# Designing a minibinder against an HxlR family regulator

The binder covers a patch of helix, strand and loop on an HxlR family transcriptional regulator from Micrococcaceae. This surface mixes nonpolar side chains with positively charged ones, and the 64-residue minibinder meets it mainly through its first helix.

Target sequence: MTQSPQLSFDTSVDGCPSRSVLRHATDRWTPHIVPVLANGPLRFTQLKKSVAGISSKVLTETLRSLQRDGLVSRHVDAAQMPVRVDYELTDLGRTLILPLGALRTWAETYAGDVLASRERFDTAHDSV

Starting binder: SKIEIVKKILEYLDGYEDVYWDIVIQFGGKEDDEDSKLIVAFADEILKILKSKKKILEKYLKNQ

The predicted pose of the binder on its target:
Amino acid sequence: MTQSPQLSFDTSVDGCPSRSVLRHATDRWTPHIVPVLANGPLRFTQLKKSVAGISSKVLTETLRSLQRDGLVSRHVDAAQMPVRVDYELTDLGRTLILPLGALRTWAETYAGDVLASRERFDTAHDSV
Amino acid sequence: SKIEIVKKILEYLDGYEDVYWDIVIQFGGKEDDEDSKLIVAFADEILKILKSKKKILEKYLKNQ
């Protein structure tokens, strides 16, 4: 899906709304939540188990933000007892699977190099 | 069977937790009056009890 020709967005421009869109898409937990949801809808407790280290508070905040941005939808089956609630990527949300996957792959591939550089920097700038 | 009953109970406990957190997501966790604060505190206490019992049942299944 392409950007609307009626609006032009440029993340290099200060104040452009696309900056907050980019920030939310690359939030700390979004790159971990999106791949988990790529396999289909999940309940809150399933999501929490699948994203190691996330707290319930942060997961609720992140899901609310993703839902507000139209990246995640909520599905309620009121015929079940207790009522079943699932969260799922929207079509818009699925457009993030590949870019976030690529970023995650980069991080996994080069983490060793980045950490080694970090260590050298810290050693060179550490005071006794 | 006992195993099937325990699994059903665990599904129900997960269901309660799912609904609880969905309410938090939808309302942002704001409790502006005293009655709302009491209701949330009660629901939190129930959730703590259910999580404790869930652990016991999960241990039972693991040992089967």

The structures and all changes in binding described here are computed, not measured. Each step alters the binder and is compared with the reference, the best design up to that point.

## Q26F

Binder Q26, in helix 1, hydrogen-bonds to target Q67, rests against R74 and makes a backbone hydrogen bond with R64. How does phenylalanine fare here?

Predicted affinity falls sharply, and the starting design remains the reference. No reliable binding pose emerges. The ring cannot replace the amide's hydrogen bond and may be too bulky for these polar surroundings.

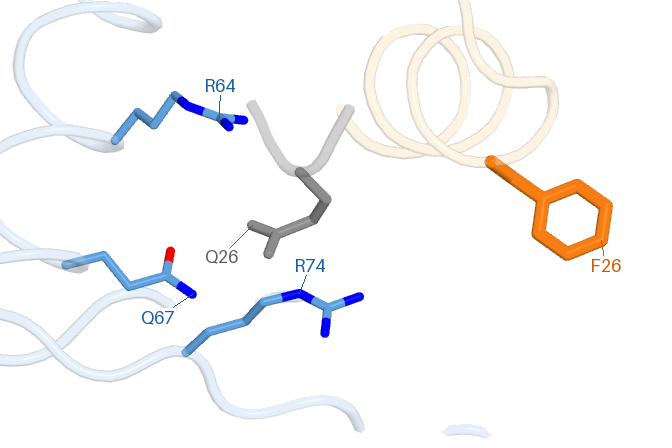
Q26F is overlaid on the earlier pose near target R64, Q67 and R74, with the old side chain gray, the new one orange and target residues blue. Throughout, dashed lines are the polar contacts of just the one model drawn; a bond that most other predictions lack is treated as absent in the text.

## D14E

Binder D14, in helix 1, only grazes target R43, T45 and K49. What does one more methylene do?

It is expected to help greatly, and this variant becomes the reference. E14 forms salt bridges with R43 and K49 and lies against T45, probably because its carboxylate reaches farther. Elsewhere, binder Y16 meets target P82, V24 and G28 replace Q26 in backbone hydrogen bonding with target R64, and binder K54 no longer sits near the like-charged K49.

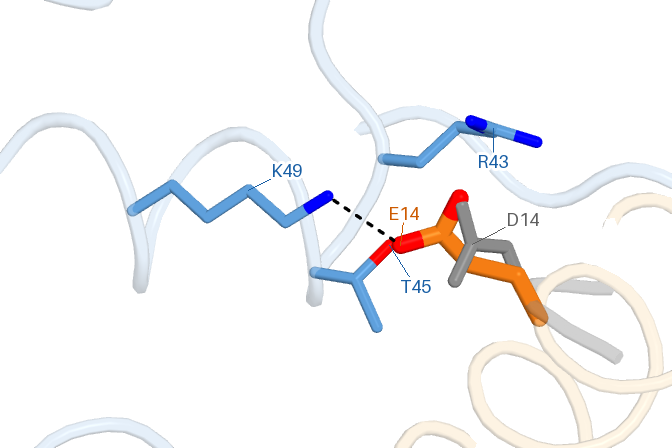
D14E is shown with target R43, T45 and K49.

## G15A

Binder G15, in helix 1, skims target P82 and V83. What follows from adding a methyl group?

Predicted affinity drops steeply, so glycine stays. A15 contacts P82, but three binder–target pairings disappear: E14 with K49, Y16 with P82 and V19 with V83. Even this small side chain seems to prop the helix away from the target.

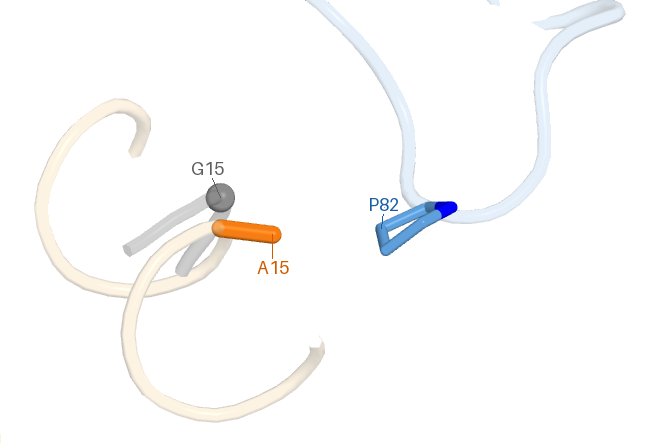
G15A is shown beside target P82.

## Y16F, D18G and V24A

In binder helix 1, Y16 touches target P82, D18 salt-bridges to R43 and hydrogen-bonds to T45, and V24 contacts T60 and R64. What happens when all three are trimmed?

The set is expected to hurt badly and is dropped. The binder has no dependable pose. Losing D18's polar network is a plausible cause, though the substitutions cannot be separated.

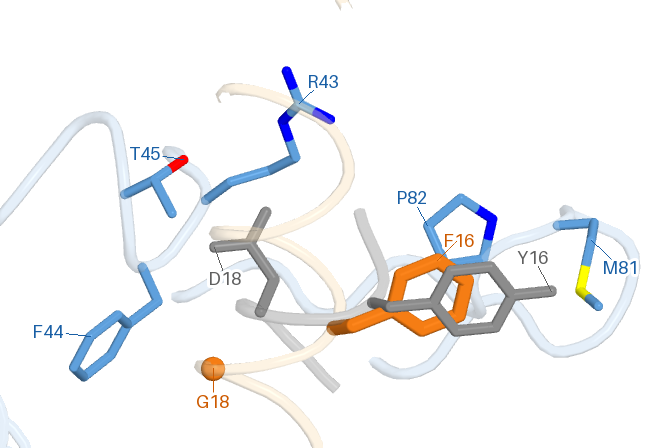
D18G and Y16F are shown with target R43, F44, T45, M81 and P82.

## W21F and Y60W

Binder W21, in helix 1, lies against target F44, S56 and T60, while binder Y60, in helix 2, has no lasting target contact. How does exchanging these aromatics play out?

Predicted affinity rises, and both substitutions enter the reference. F21 keeps F44 and S56 but gives up T60, binder E17 loosens from target T45, and W60 stays off the interface. The smaller ring may fit better, but either substitution could be responsible.

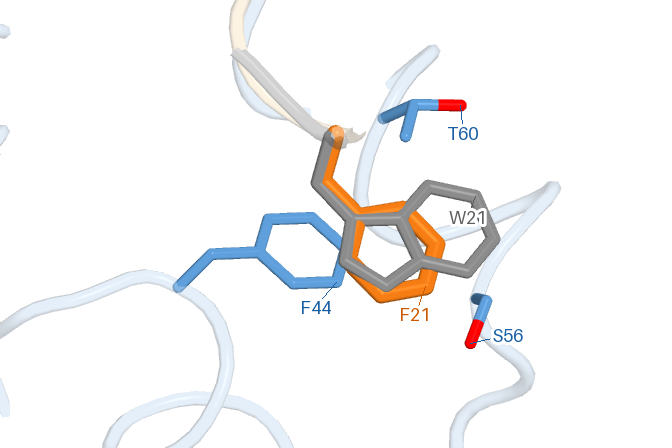
W21F is shown with target F44, S56 and T60.

## Y16I, D18E and D22Q

Binder Y16 touches target P82, and D18 holds R43 and T45. D22, also in helix 1, salt-bridges to target R74, hydrogen-bonds to Y87 and touches V85. What do a branched residue and two longer polar ones bring?

A large loss in predicted affinity follows, and the reference stands. The binder adopts a different pose: I16 has no steady partner, E18 moves over to R74 and Y87, and Q22 hydrogen-bonds to R64 and Y87. The original placement may depend on two short acids, each paired with its own arginine.

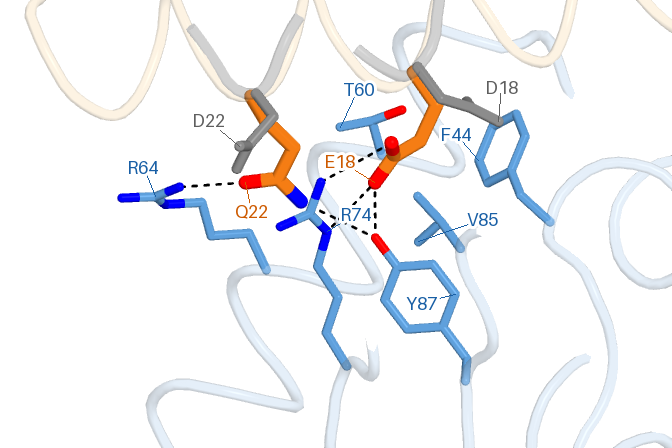
D18E and D22Q are shown with target F44, T60, R64, R74, V85 and Y87, the old binder overlaid on the new pose.

## D35K, L38A and D44E

Binder D35, L38 and D44 sit in helix 2, none in sustained contact with the target. What is the effect of replacing them?

The trio is expected to help and joins the reference. The new residues also stay clear of the target, so contacts do not explain the gain. An effect on the binder's own fold is possible.

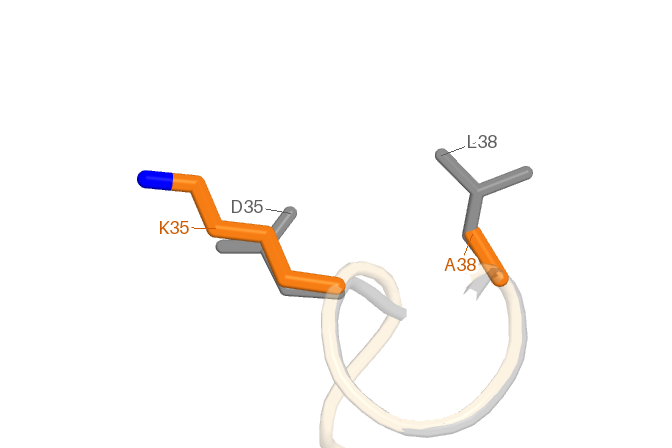
D35K and L38A are shown, with no target residue close enough to draw.

## F21L

Binder F21 rests on target F44 and S56. How does leucine compare?

Predicted affinity falls, and phenylalanine is retained. L21 touches F44 but misses S56. A flat aromatic side chain probably spans this surface better, since tryptophan also reaches both.

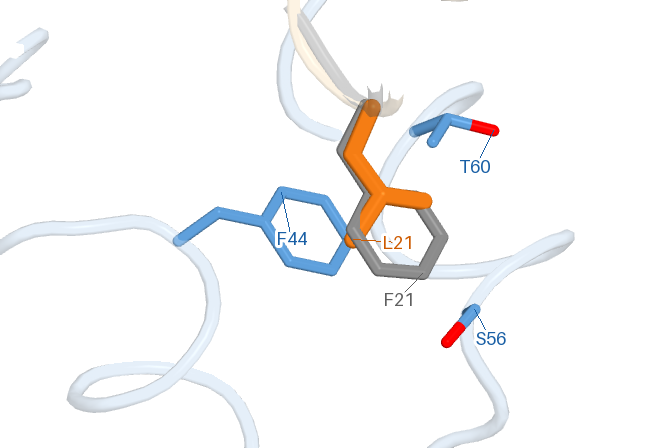
F21L is shown with target F44, S56 and T60.

## Y16F, I25V and G28K

Binder Y16 contacts target P82, and I25, in helix 1, nestles among F44, T60, L63, R64 and Y87. Binder G28, in the following loop, makes a backbone hydrogen bond with R64. What do these three substitutions do together?

They are expected to hurt considerably and are set aside. F16 keeps P82, but V25 loses Y87, and neither K28 nor V24 bonds to R64, although binder Q26 now does. Valine may underfill the site, and lysine may be unwelcome beside an arginine.

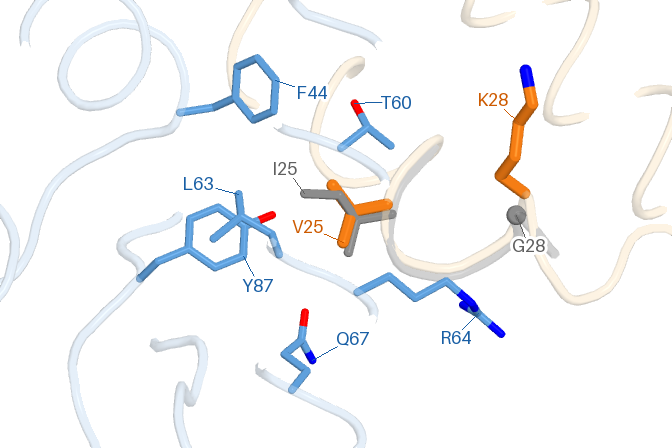
I25V and G28K are shown with target F44, T60, L63, R64, Q67 and Y87.

## E14A, E17Q and D18A

Binder E14 pairs with target R43 and K49, E17 brushes T45, and D18 engages R43 and T45. What comes of neutralizing these helix 1 acids?

Predicted affinity plunges, leaving the reference unchanged. No trustworthy pose is found, likely because every salt bridge to R43 and K49 is removed at once.

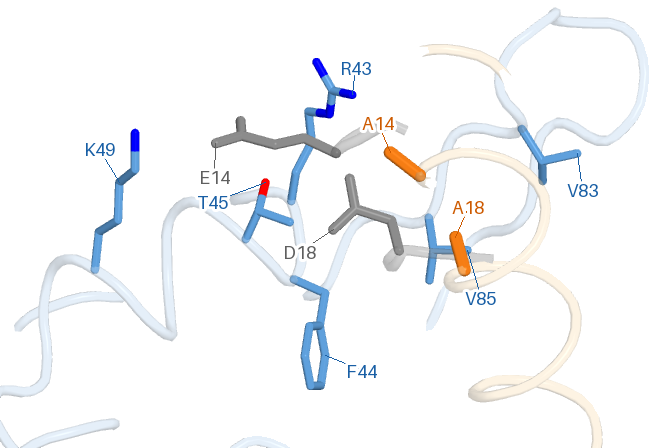
D18A and E14A are shown with target R43, F44, T45, K49, V83 and V85.

## D18Q, F21M and I25V

Binder D18 bonds to target R43 and T45, while F21 and I25 share target F44 among their contacts. How do an amide, a flexible chain and a smaller branch perform?

The combination is expected to hurt severely and is discarded. The binder's placement becomes uncertain. Losing a charge while thinning the nonpolar contact could explain this, with no single substitution singled out.

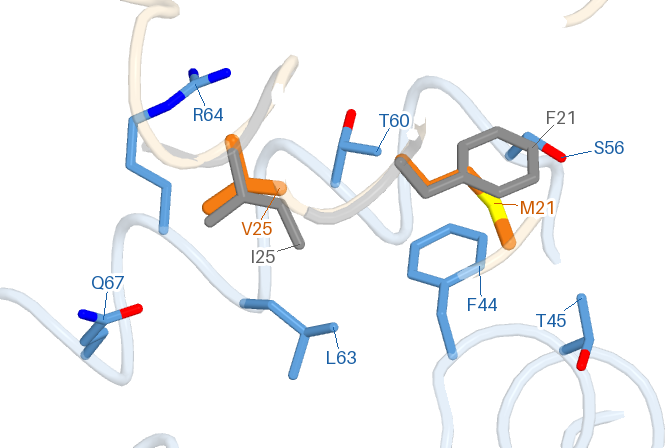
I25V and F21M are overlaid on the earlier pose with target F44, T45, S56, T60, L63, R64 and Q67.

## Y12L, G15Q and D22L

In binder helix 1, Y12 leans on target P82, G15 lies just off R43, P82 and V83, and D22 bonds to R74 and Y87. Where do these replacements lead?

Predicted affinity ends up far lower, and none is kept. The model settles on no convincing pose. Glutamine probably crowds position 15, as alanine seems to, and leucine cannot make D22's polar bonds.

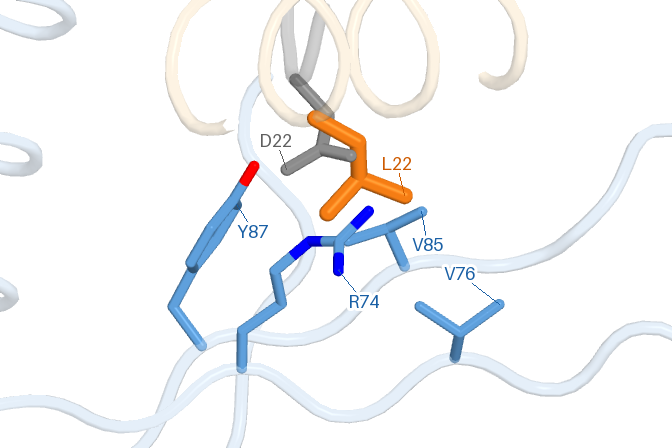
D22L is overlaid on the earlier pose with target R74, V76, V85 and Y87.

## Y12M, F21I and G28T

Binder Y12 contacts target P82, F21 covers F44 and S56, and the G28 backbone bonds to R64. What results from removing two rings and adding a loop side chain?

This step is expected to hurt a great deal, so the reference holds. M12 scarcely reaches P82, I21 misses S56, and binder I25 loses target F44. T28 keeps its bond and leans on R64, but V24's bond there disappears. Reduced nonpolar coverage is a likely contributor.

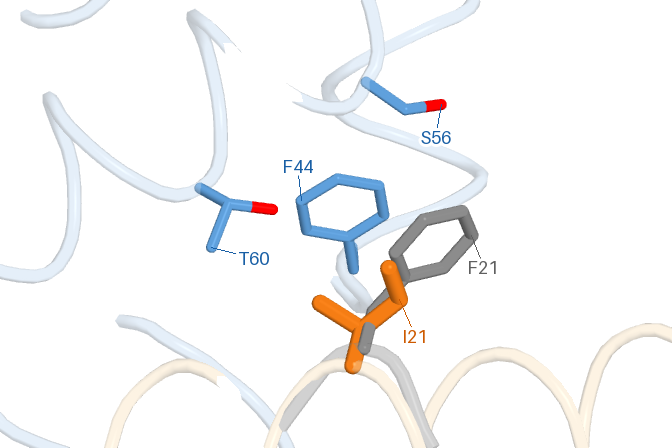
F21I is shown with target F44, S56 and T60.

## Y16F and I25M

Binder Y16 touches target P82, and I25 sits among F44, T60, L63, R64 and Y87. How do phenylalanine and methionine serve?

Predicted affinity falls a long way, and the pair is rejected. F16 retains P82, but M25 loses F44, while binder V24 and Q26 lose target T60 and Q67, respectively. Binder D18 gains a bond to F44's backbone, and F21 meets T45. Isoleucine's branched shape may matter, though Y16F accompanies this change and could share the blame.

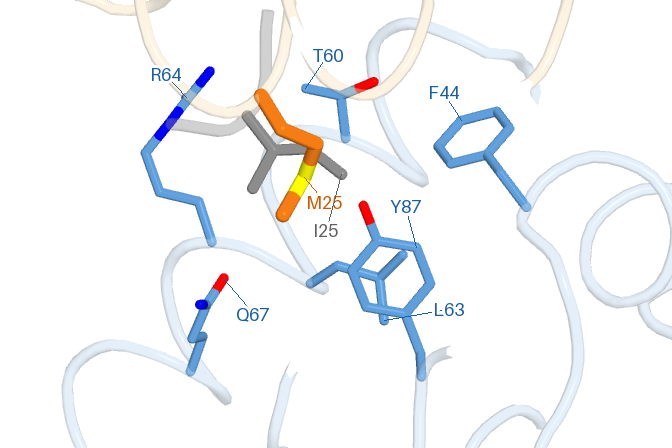
I25M is shown with target F44, T60, L63, R64, Q67 and Y87.

## E58Y

Binder E58, in helix 2, has no stable contact with the target. What does tyrosine do there?

It is expected to hurt, so glutamate remains. Y58 finds no target partner either, and the contacts offer no explanation.

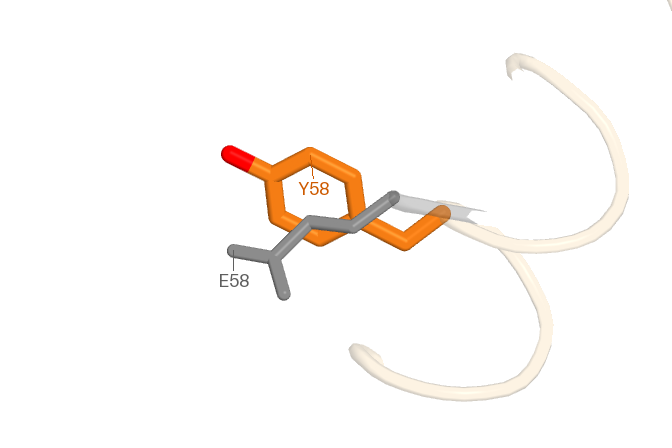
E58Y is shown, with no target residue within drawing range.

## V19F and G29L

Binder V19, in helix 1, contacts target V83, and loop residue G29 lightly brushes R64. What is the effect of enlarging both?

Predicted affinity declines markedly, and neither is adopted. F19 still meets V83, and L29 now presses on R64. These contacts do not account for the loss, though crowding or reduced loop flexibility might.

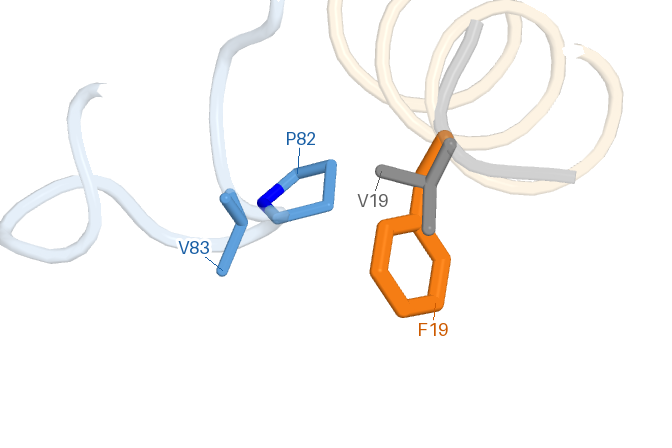
V19F is shown with target P82 and V83.

## What this target wants

The best design carries D14E, W21F, D35K, L38A, D44E and Y60W. Its predicted affinity is far above the start's, and its interface is modelled with confidence.

Final binder: SKIEIVKKILEYLEGYEDVYFDIVIQFGGKEDDEKSKAIVAFAEEILKILKSKKKILEKWLKNQ

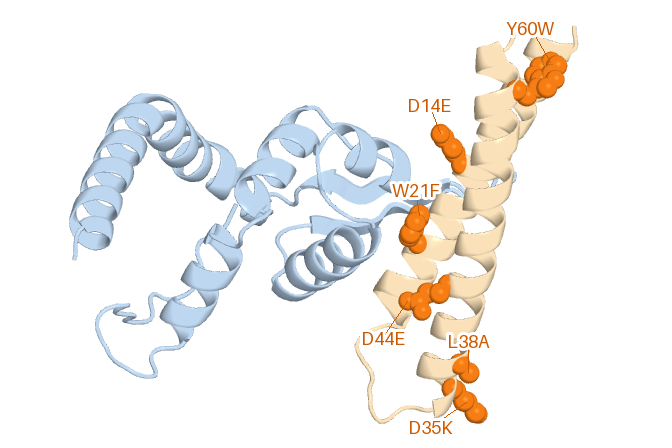
The final complex shows the target in pale blue, the binder in pale orange and side chains that differ from the start as orange spheres.

The predictions favor three acids on binder helix 1: a long E14 reaching target R43 and K49, a short D18 at R43 and T45, and D22 at R74 and Y87. They also favor an aromatic at binder position 21 over target F44 and S56, isoleucine at 25 among F44, T60, L63 and Y87, and a polar Q26 facing Q67. Glycine at 15 appears to let Y12, Y16 and V19 settle on target P82 and V83, while the backbone of binder V24, I25 and G28 engages R64.

The predictions disfavor a side chain at 15, an aliphatic residue at 21 and phenylalanine at 26. Neutralizing the acids, reshaping I25 or enlarging the loop glycines also looks risky, though that evidence comes only from combined substitutions. Helix 2 can shift predicted affinity in either direction without touching the target.